The target is a nucleotidyltransferase domain-containing protein from Actinomadura.

Target sequence: MPLPLGGARCEDGGVRPREVAALAAARSMYHERPDYRVELLARTNLVTARLGGTLLARSRACLFVDEQDHGLAVYFPEEAVDFARLEPTGRRTVCPFKGEAVHWRASGGGGPGIAWAYPEPFPQVARLAGHVAFDLDAVGVTLGAGVFTGVRP

Starting minibinder sequence: MSEEEKEYMDLMKKNMMISTGITEEEFDRYMSGKSSNSYIDEMFKNLTKENIVAALEEHAKEEDDPKIKEKVKELAKEFKELLEKMKQ

Structure prediction before any mutation:
């Protein structure tokens, strides 16, 4: 009797590991919520992500995600991410609409997770594979012309 | 809206299309109230008359696509000239 554990919380999930296994074996929530919208838009403008003054990612191939009832999320190709600045947390969470996420925090900081990815996203958002998103409350993202989202560097 | 403020908003529309890849339709739907758009929200929060020229000059330095770089430089000049005119 698996129930969705928060529905709209996709980026950090908040779902316990045991619940993740059950959800991964069953199905996504799209059967119960076929009208749930996750809109992915590829853009070619230069995008950067910084933690303080430290560059974490730079790309012209980001996906911009405008998800129902959520703010903007910016996904970088993993090839553009400086993983030397990140360390895995070991935490795994499940978004009922995107799949199972893996997480990173800043290297050497012992702080909270600031990044995540969906290595095997559900088919409805398959384009997220190979991309990394940053927590916009912690990481400053510049979208060309000095536009910032998240924490200013 | 004054003629100069209208010109400023026209340049802002042009900037958003060139610098960030927002389409004319996305911008027009946002401005008419027909849609919300978190991307455009962030742009208006962060770009001001006080910072737009410096922001474009910084973008031009980082941009290595020569066509986009040239367009961004032209935008910076247009904003600079308009803002000087608006001071008078």
């Amino acid at each position: 009797m698996p129930l969705p554990l928060g529905g709209a919380r996709c980026e950090d999930g908040g779902v316990r590991p045991r619940e993740v296994a059950a959800l991964a074996a069953a199905r996504s929530m799209y059967h119960e919520r076929p009208d749930y919208r996750v809109e992915l838009l590829a853009r070619t403008n230069l995008v950067t992500a910084r933690l303080g003054g430290t560059l974490l990612a730079r790309s012209r191939a980001c996906l911009f995600v405008d998800e129902q009832d959520h703010g903007l999320a910016v996904y970088f190709p993993e090839e553009a991410v400086d993983f030397a600045r990140l360390e895995p947390t070991g935490r795994r969470t499940v978004c009922p609409f995107k799949g199972e996420a893996v997480h990173w925090r800043a290297s050497g900081g012992g702080g909270p997770g600031i990044a995540w990815a969906y290595p095997e996203p559900f088919p409805q958002v398959a384009r997220l594979a190979g991309h990394v998103a940053f927590d916009l409350d912690a990481v400053g993202v510049t979208l060309g012309a000095g536009v910032f989202t998240g924490v200013r560097p | 809206m004054s003629e100069e403020e209208k010109e400023y908003m026209d340049l802002m529309k042009k900037n958003m299309m060139i610098s960030t890849g927002i389409t004319e339709e996305e911008f027009d739907r946002y401005m008419s109230g027909k849609s919300s758009n978190s991307y455009i929200d962030e742009m208006f929060k962060n770009l001001t008359k006080e910072n737009i020229v410096a922001a474009l000059e910084e973008h031009a330095k980082e941009e290595d696509d020569p066509k986009i770089k040239e367009k961004v430089k032209e935008l910076a000049k247009e904003f600079k000239e308009l803002l000087e005119k608006m001071k008078q």

All structures and binding outcomes here are computed predictions, not measurements.

With the binder replacement Y39L, the starting design is predicted to be outperformed. Y39, in helix 3, lies against target R43, F64, L72 and L143 and hydrogen-bonds to target N45. Leucine gives up that bond but keeps the packing, which suggests that a compact aliphatic side chain suits this largely nonpolar patch. The mutant becomes the template, the best design so far, on which further replacements are made.

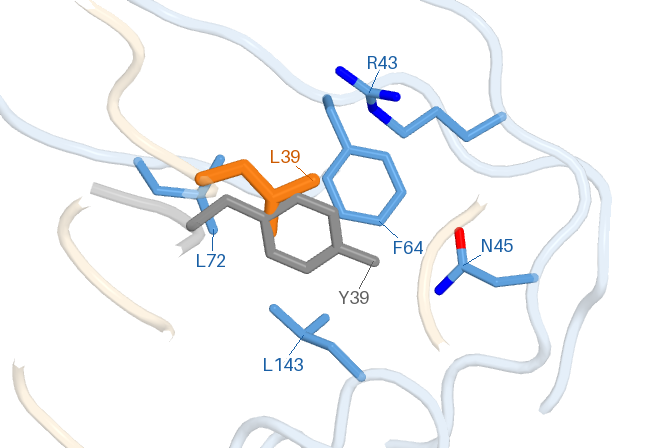
Y39L, with the old side chain gray, the new one orange, and target R43, N45, F64, L72 and L143 blue. Here and below, any dashes link polar atoms that lie close in one sampled model; the text follows the consensus of the predictions, so the two can differ.

Predicted binding after S36K is about the same. This loop serine hydrogen-bonds to target R37, whereas lysine only grazes target D66, so the bond appears to contribute little. The template keeps S36.

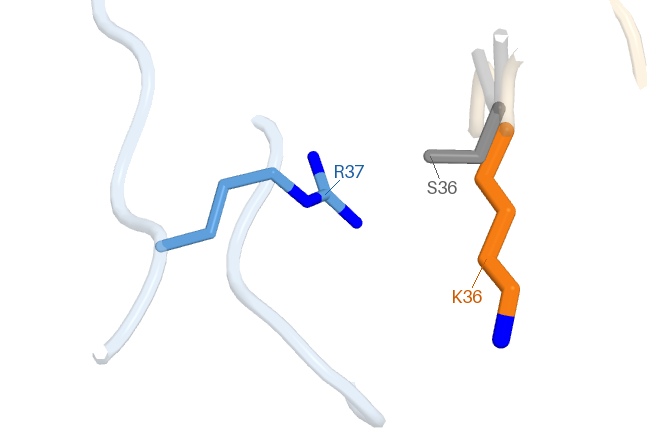
S36K beside target R37.

The L47S/H59V mutant is modelled as a weaker binder than the template. Loop residue L47 rests on target G146, while serine just brushes A145 and G146. In helix 4, valine retains the histidine's packing against target G144 and A145 but cannot hydrogen-bond to the G144 backbone. Either loss could be responsible, and neither replacement is kept.

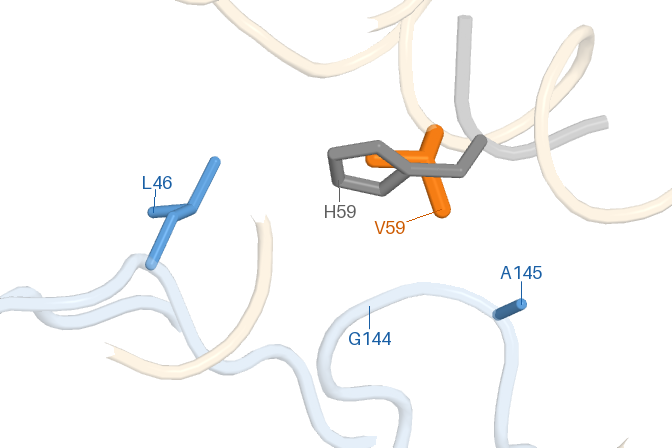
H59V with target L46, G144 and A145.

If S35K/A55S is introduced, the mutant is expected to outperform the template. Loop residue S35 has no lasting target contact, but the longer, positively charged lysine forms a salt bridge with target E39. In helix 4, serine sits more fully against target A145 than alanine does. Elsewhere, the backbone of binder G21 gains a hydrogen bond to target R43, and binder L47 leaves target G146. The salt bridge is a plausible contributor, although its effect is not isolated. Both replacements enter the template.

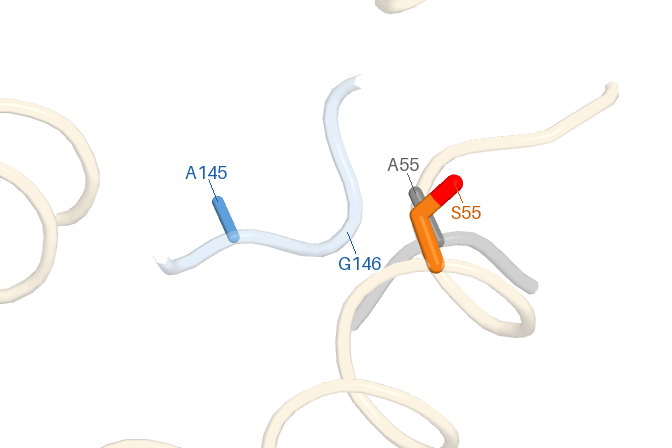
A55S beside target A145 and G146.

Computed binding after T20L/S38A is weaker. In helix 1, leucine turns glancing contacts into packing against target N45 and L143 and a backbone hydrogen bond to target R43. In helix 3, alanine still touches target D66 and L72, but the side-chain and backbone hydrogen bonds from S38 to D66 disappear. That loss may outweigh the added packing, or leucine may itself fit poorly. The template is unchanged.

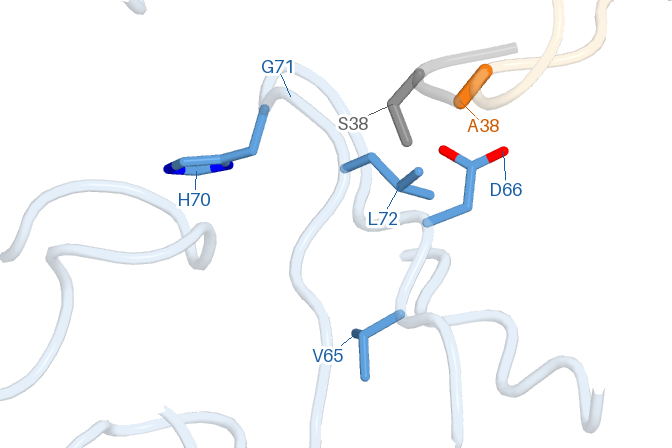
S38A with target D66, G71 and L72.

Built from the same template, the S38F mutant is predicted to be much the weaker binder. The ring spreads over target F64, V65, D66 and L72, yet the hydrogen bonds to D66 are again lost. Binder G21 also loses its bond to target R43, while binder L47 regains target G146. This single replacement suggests that a small hydroxyl side chain paired with the carboxylate is worth more than extra nonpolar surface. S38 stays.

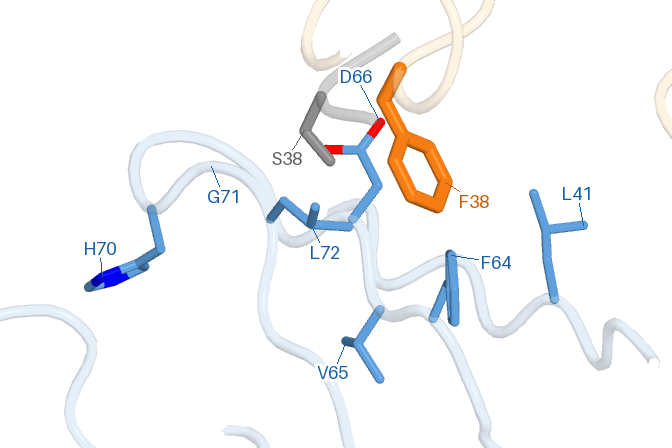
S38F with target F64, V65, D66 and L72.

If L56I is made, the template is expected to remain the better binder. L56, in helix 4, packs against target A145, which isoleucine scarcely reaches. The two side chains are equal in size, so the cost probably comes from shape, since isoleucine branches closer to the backbone. Leucine is retained.

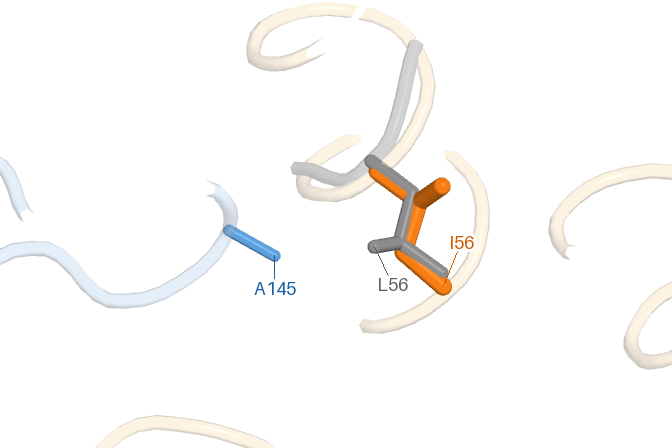
L56I beside target A145.

Modelled binding after L39E/S55Y is far weaker. Glutamate keeps contact with target F64 and L72 and forms a salt bridge with R43, while tyrosine at binder position 55 trades target A145 for R152. Stripping water from a carboxylate beside nonpolar residues may cost more than the salt bridge returns, though the bulky tyrosine could also be at fault. Both replacements are dropped.

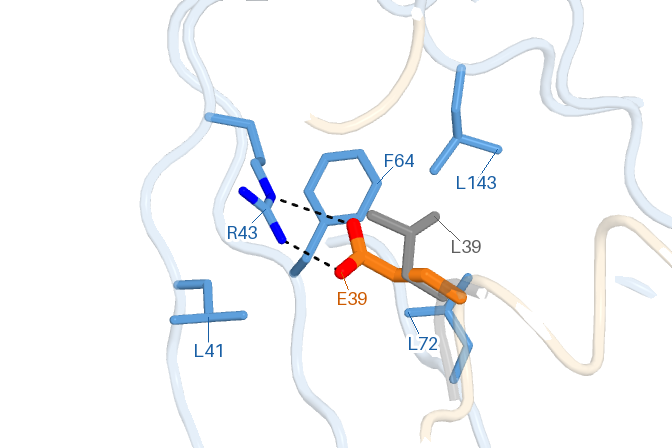
L39E among target R43, F64, L72 and L143.

The E26F/L39Y mutant is computed to bind far more weakly than the template. No reliable binding geometry emerges, so its contacts cannot be described. Phenylalanine removes the charge with which E26, in helix 2, pairs with target R43, and tyrosine undoes the earlier favorable replacement beside target F64 and L72. Both may contribute, and the template keeps E26 and L39.

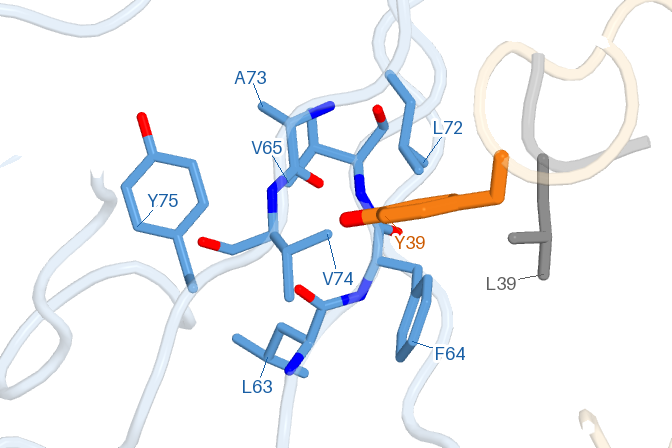
L39Y, laid onto the template's pose, with target F64, L72 and their neighbors.

Should S36L go ahead, the template is predicted to be by far the better binder. In the current template this loop serine only skims target D66, and leucine does likewise. Binder E42 loses its packing against target L72, but the contacts hardly explain so large an effect. Since lysine is tolerated in the earlier mutant, the loop may need a polar residue here. Serine remains.

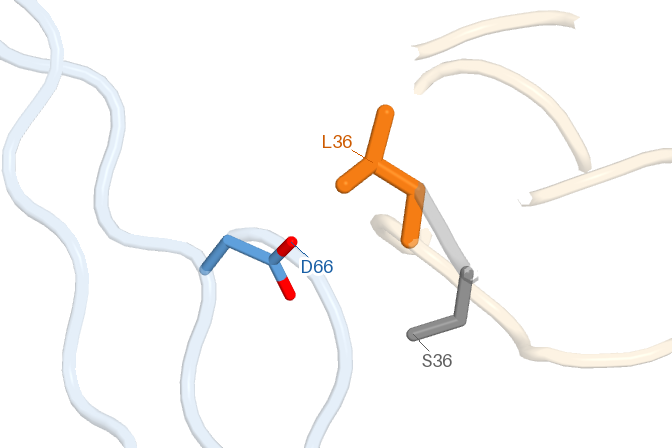
S36L beside target D66.

Predicted binding after T20S/S55A is stronger. T20 makes only marginal contact with target R43, N45 and L143, whereas serine settles against L143 and hydrogen-bonds to its backbone. Its neighbors in helix 1 engage too: the backbones of binder I18 and S19 bond to target N45, and S19 bonds to the backbone of target A145. Restoring alanine at binder position 55 lightens that residue's contact with A145. Removing the threonine methyl group may let helix 1 seat more closely, but the two replacements are not tested separately. This mutant becomes the template.

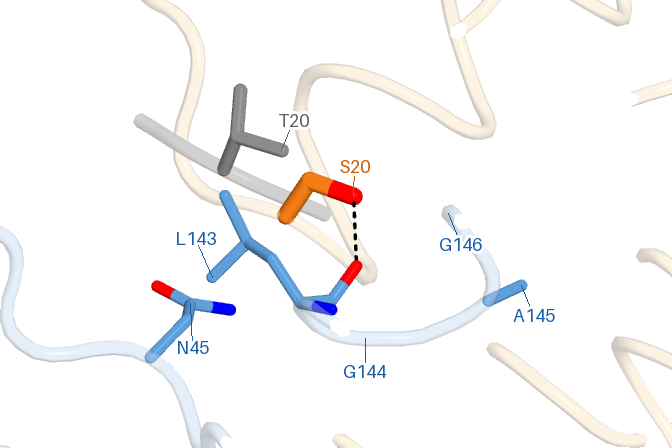
T20S with target N45, L143, G144 and A145.

The E42Q mutant, built from this new template, is modelled as the weaker binder. E42, in helix 3, lies against target L72 and F148. Glutamine keeps only F148, and binder S19 loses its bond to the backbone of target A145. No salt bridge to the target is involved, so the charge may help indirectly, by positioning the side chain or its helix. E42 is kept.

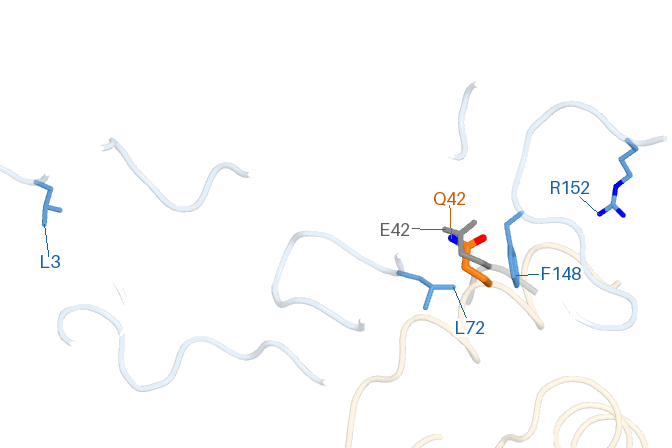
E42Q with target L72, F148 and R152.

If S19F/M43F is introduced, the template is expected to be much the better binder. F19 touches target A145 but lacks the serine's hydrogen bonds to N45 and A145 and its packing against G144. Binder I18 and S20 also lose their hold on target N45 and L143, respectively. In helix 3, F43 meets target V147 in place of the methionine's L143 and F148. New contacts from binder E42 to target L143 and from binder N46 to target F148 do not compensate. Either ring, or both, may unseat helix 1, and neither is adopted.

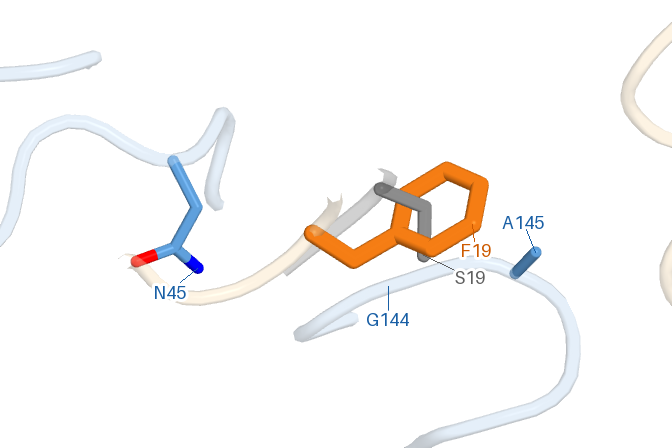
S19F with target N45, G144 and A145.

Computed binding after E26D/I68T is far weaker. Aspartate keeps the charge but is one methylene shorter, and the salt bridge to target R43 vanishes. In helix 5, threonine loses the isoleucine's faint contact with target N45. Hydrogen bonds from binder I18, S19 and S20 to target N45, A145 and L143, respectively, also break. Reach may therefore matter as well as charge at position 26, although I68T could instead disturb the binder's own packing. The template stands.

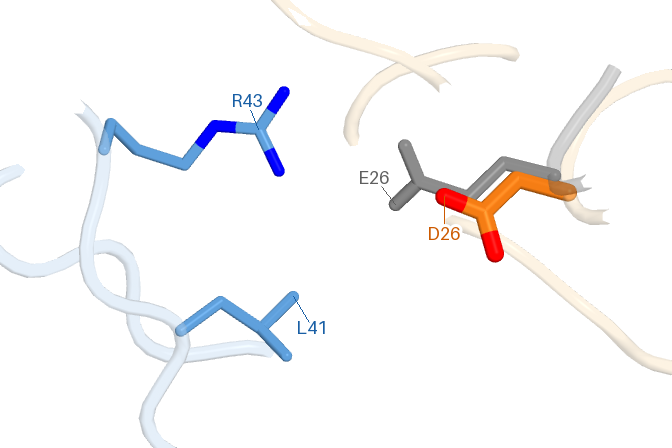
E26D beside target L41 and R43.

The N46Q mutant is predicted to be a weaker binder than the template. N46, in helix 3, rests on target V147 and hydrogen-bonds to its backbone and to target R152. Glutamine lies against V147 and F148 without either bond, and binder S19 slips off target G144. The added methylene probably carries the amide past its partners, so asparagine is retained.

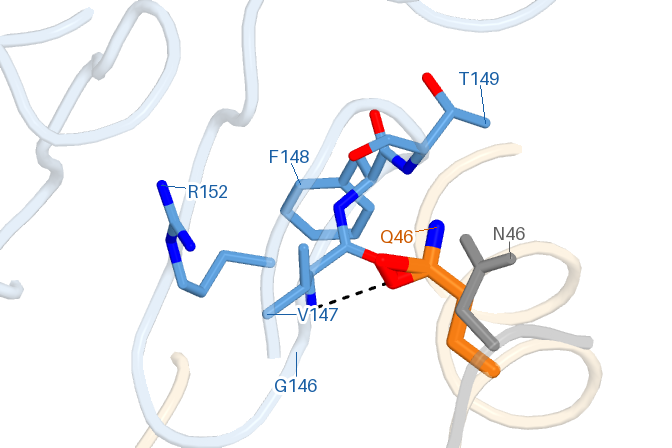
N46Q with target V147, F148 and R152.

The best design overall carries T20S/S35K/Y39L, with position 55 back at its original alanine. It is predicted to bind far better than the starting design, and its interface is modelled with confidence.

Final sequence: MSEEEKEYMDLMKKNMMISSGITEEEFDRYMSGKKSNSLIDEMFKNLTKENIVAALEEHAKEEDDPKIKEKVKELAKEFKELLEKMKQ

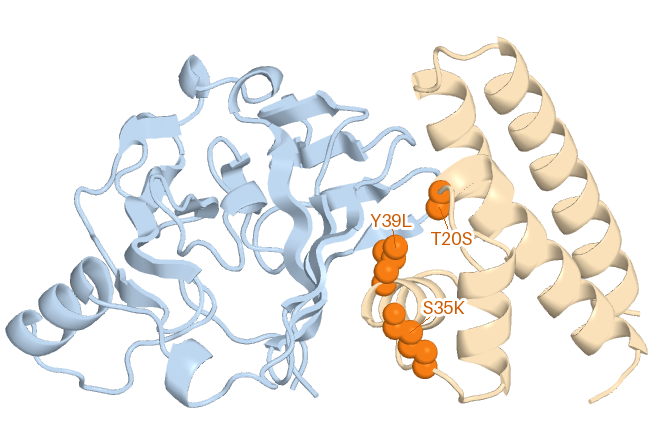
The final complex, with the target pale blue, the binder pale orange, and the side chains of T20S, S35K and Y39L as orange spheres.

The predictions favor a binder that covers the target's nonpolar patch of F64, L72, L143 and F148 with helix 3, using leucine at position 39 supported by E42 and M43. Around this center they favor short polar side chains: binder S38 for target D66, binder N46 for target V147 and R152, and binder S19 and S20 for the target backbone from L143 to A145. Binder L47, L56 and H59 gather around target A145, with leucine preferred to isoleucine at 56. Charge pairs complete the interface, joining binder E26 to target R43, binder K35 to target E39, and the untested binder residues E62, E63 and D64 to target R50, R60 and R58.

Single replacements argue against an aromatic ring at binder position 38, leucine at 36, and glutamine at 42 or 46. Paired replacements argue, less certainly, against rings at 19 or 43, a negative charge at 39, and a shorter or uncharged side chain at 26. Where a small polar residue already has well-placed hydrogen-bond partners, the predictions generally favor keeping it over adding bulk.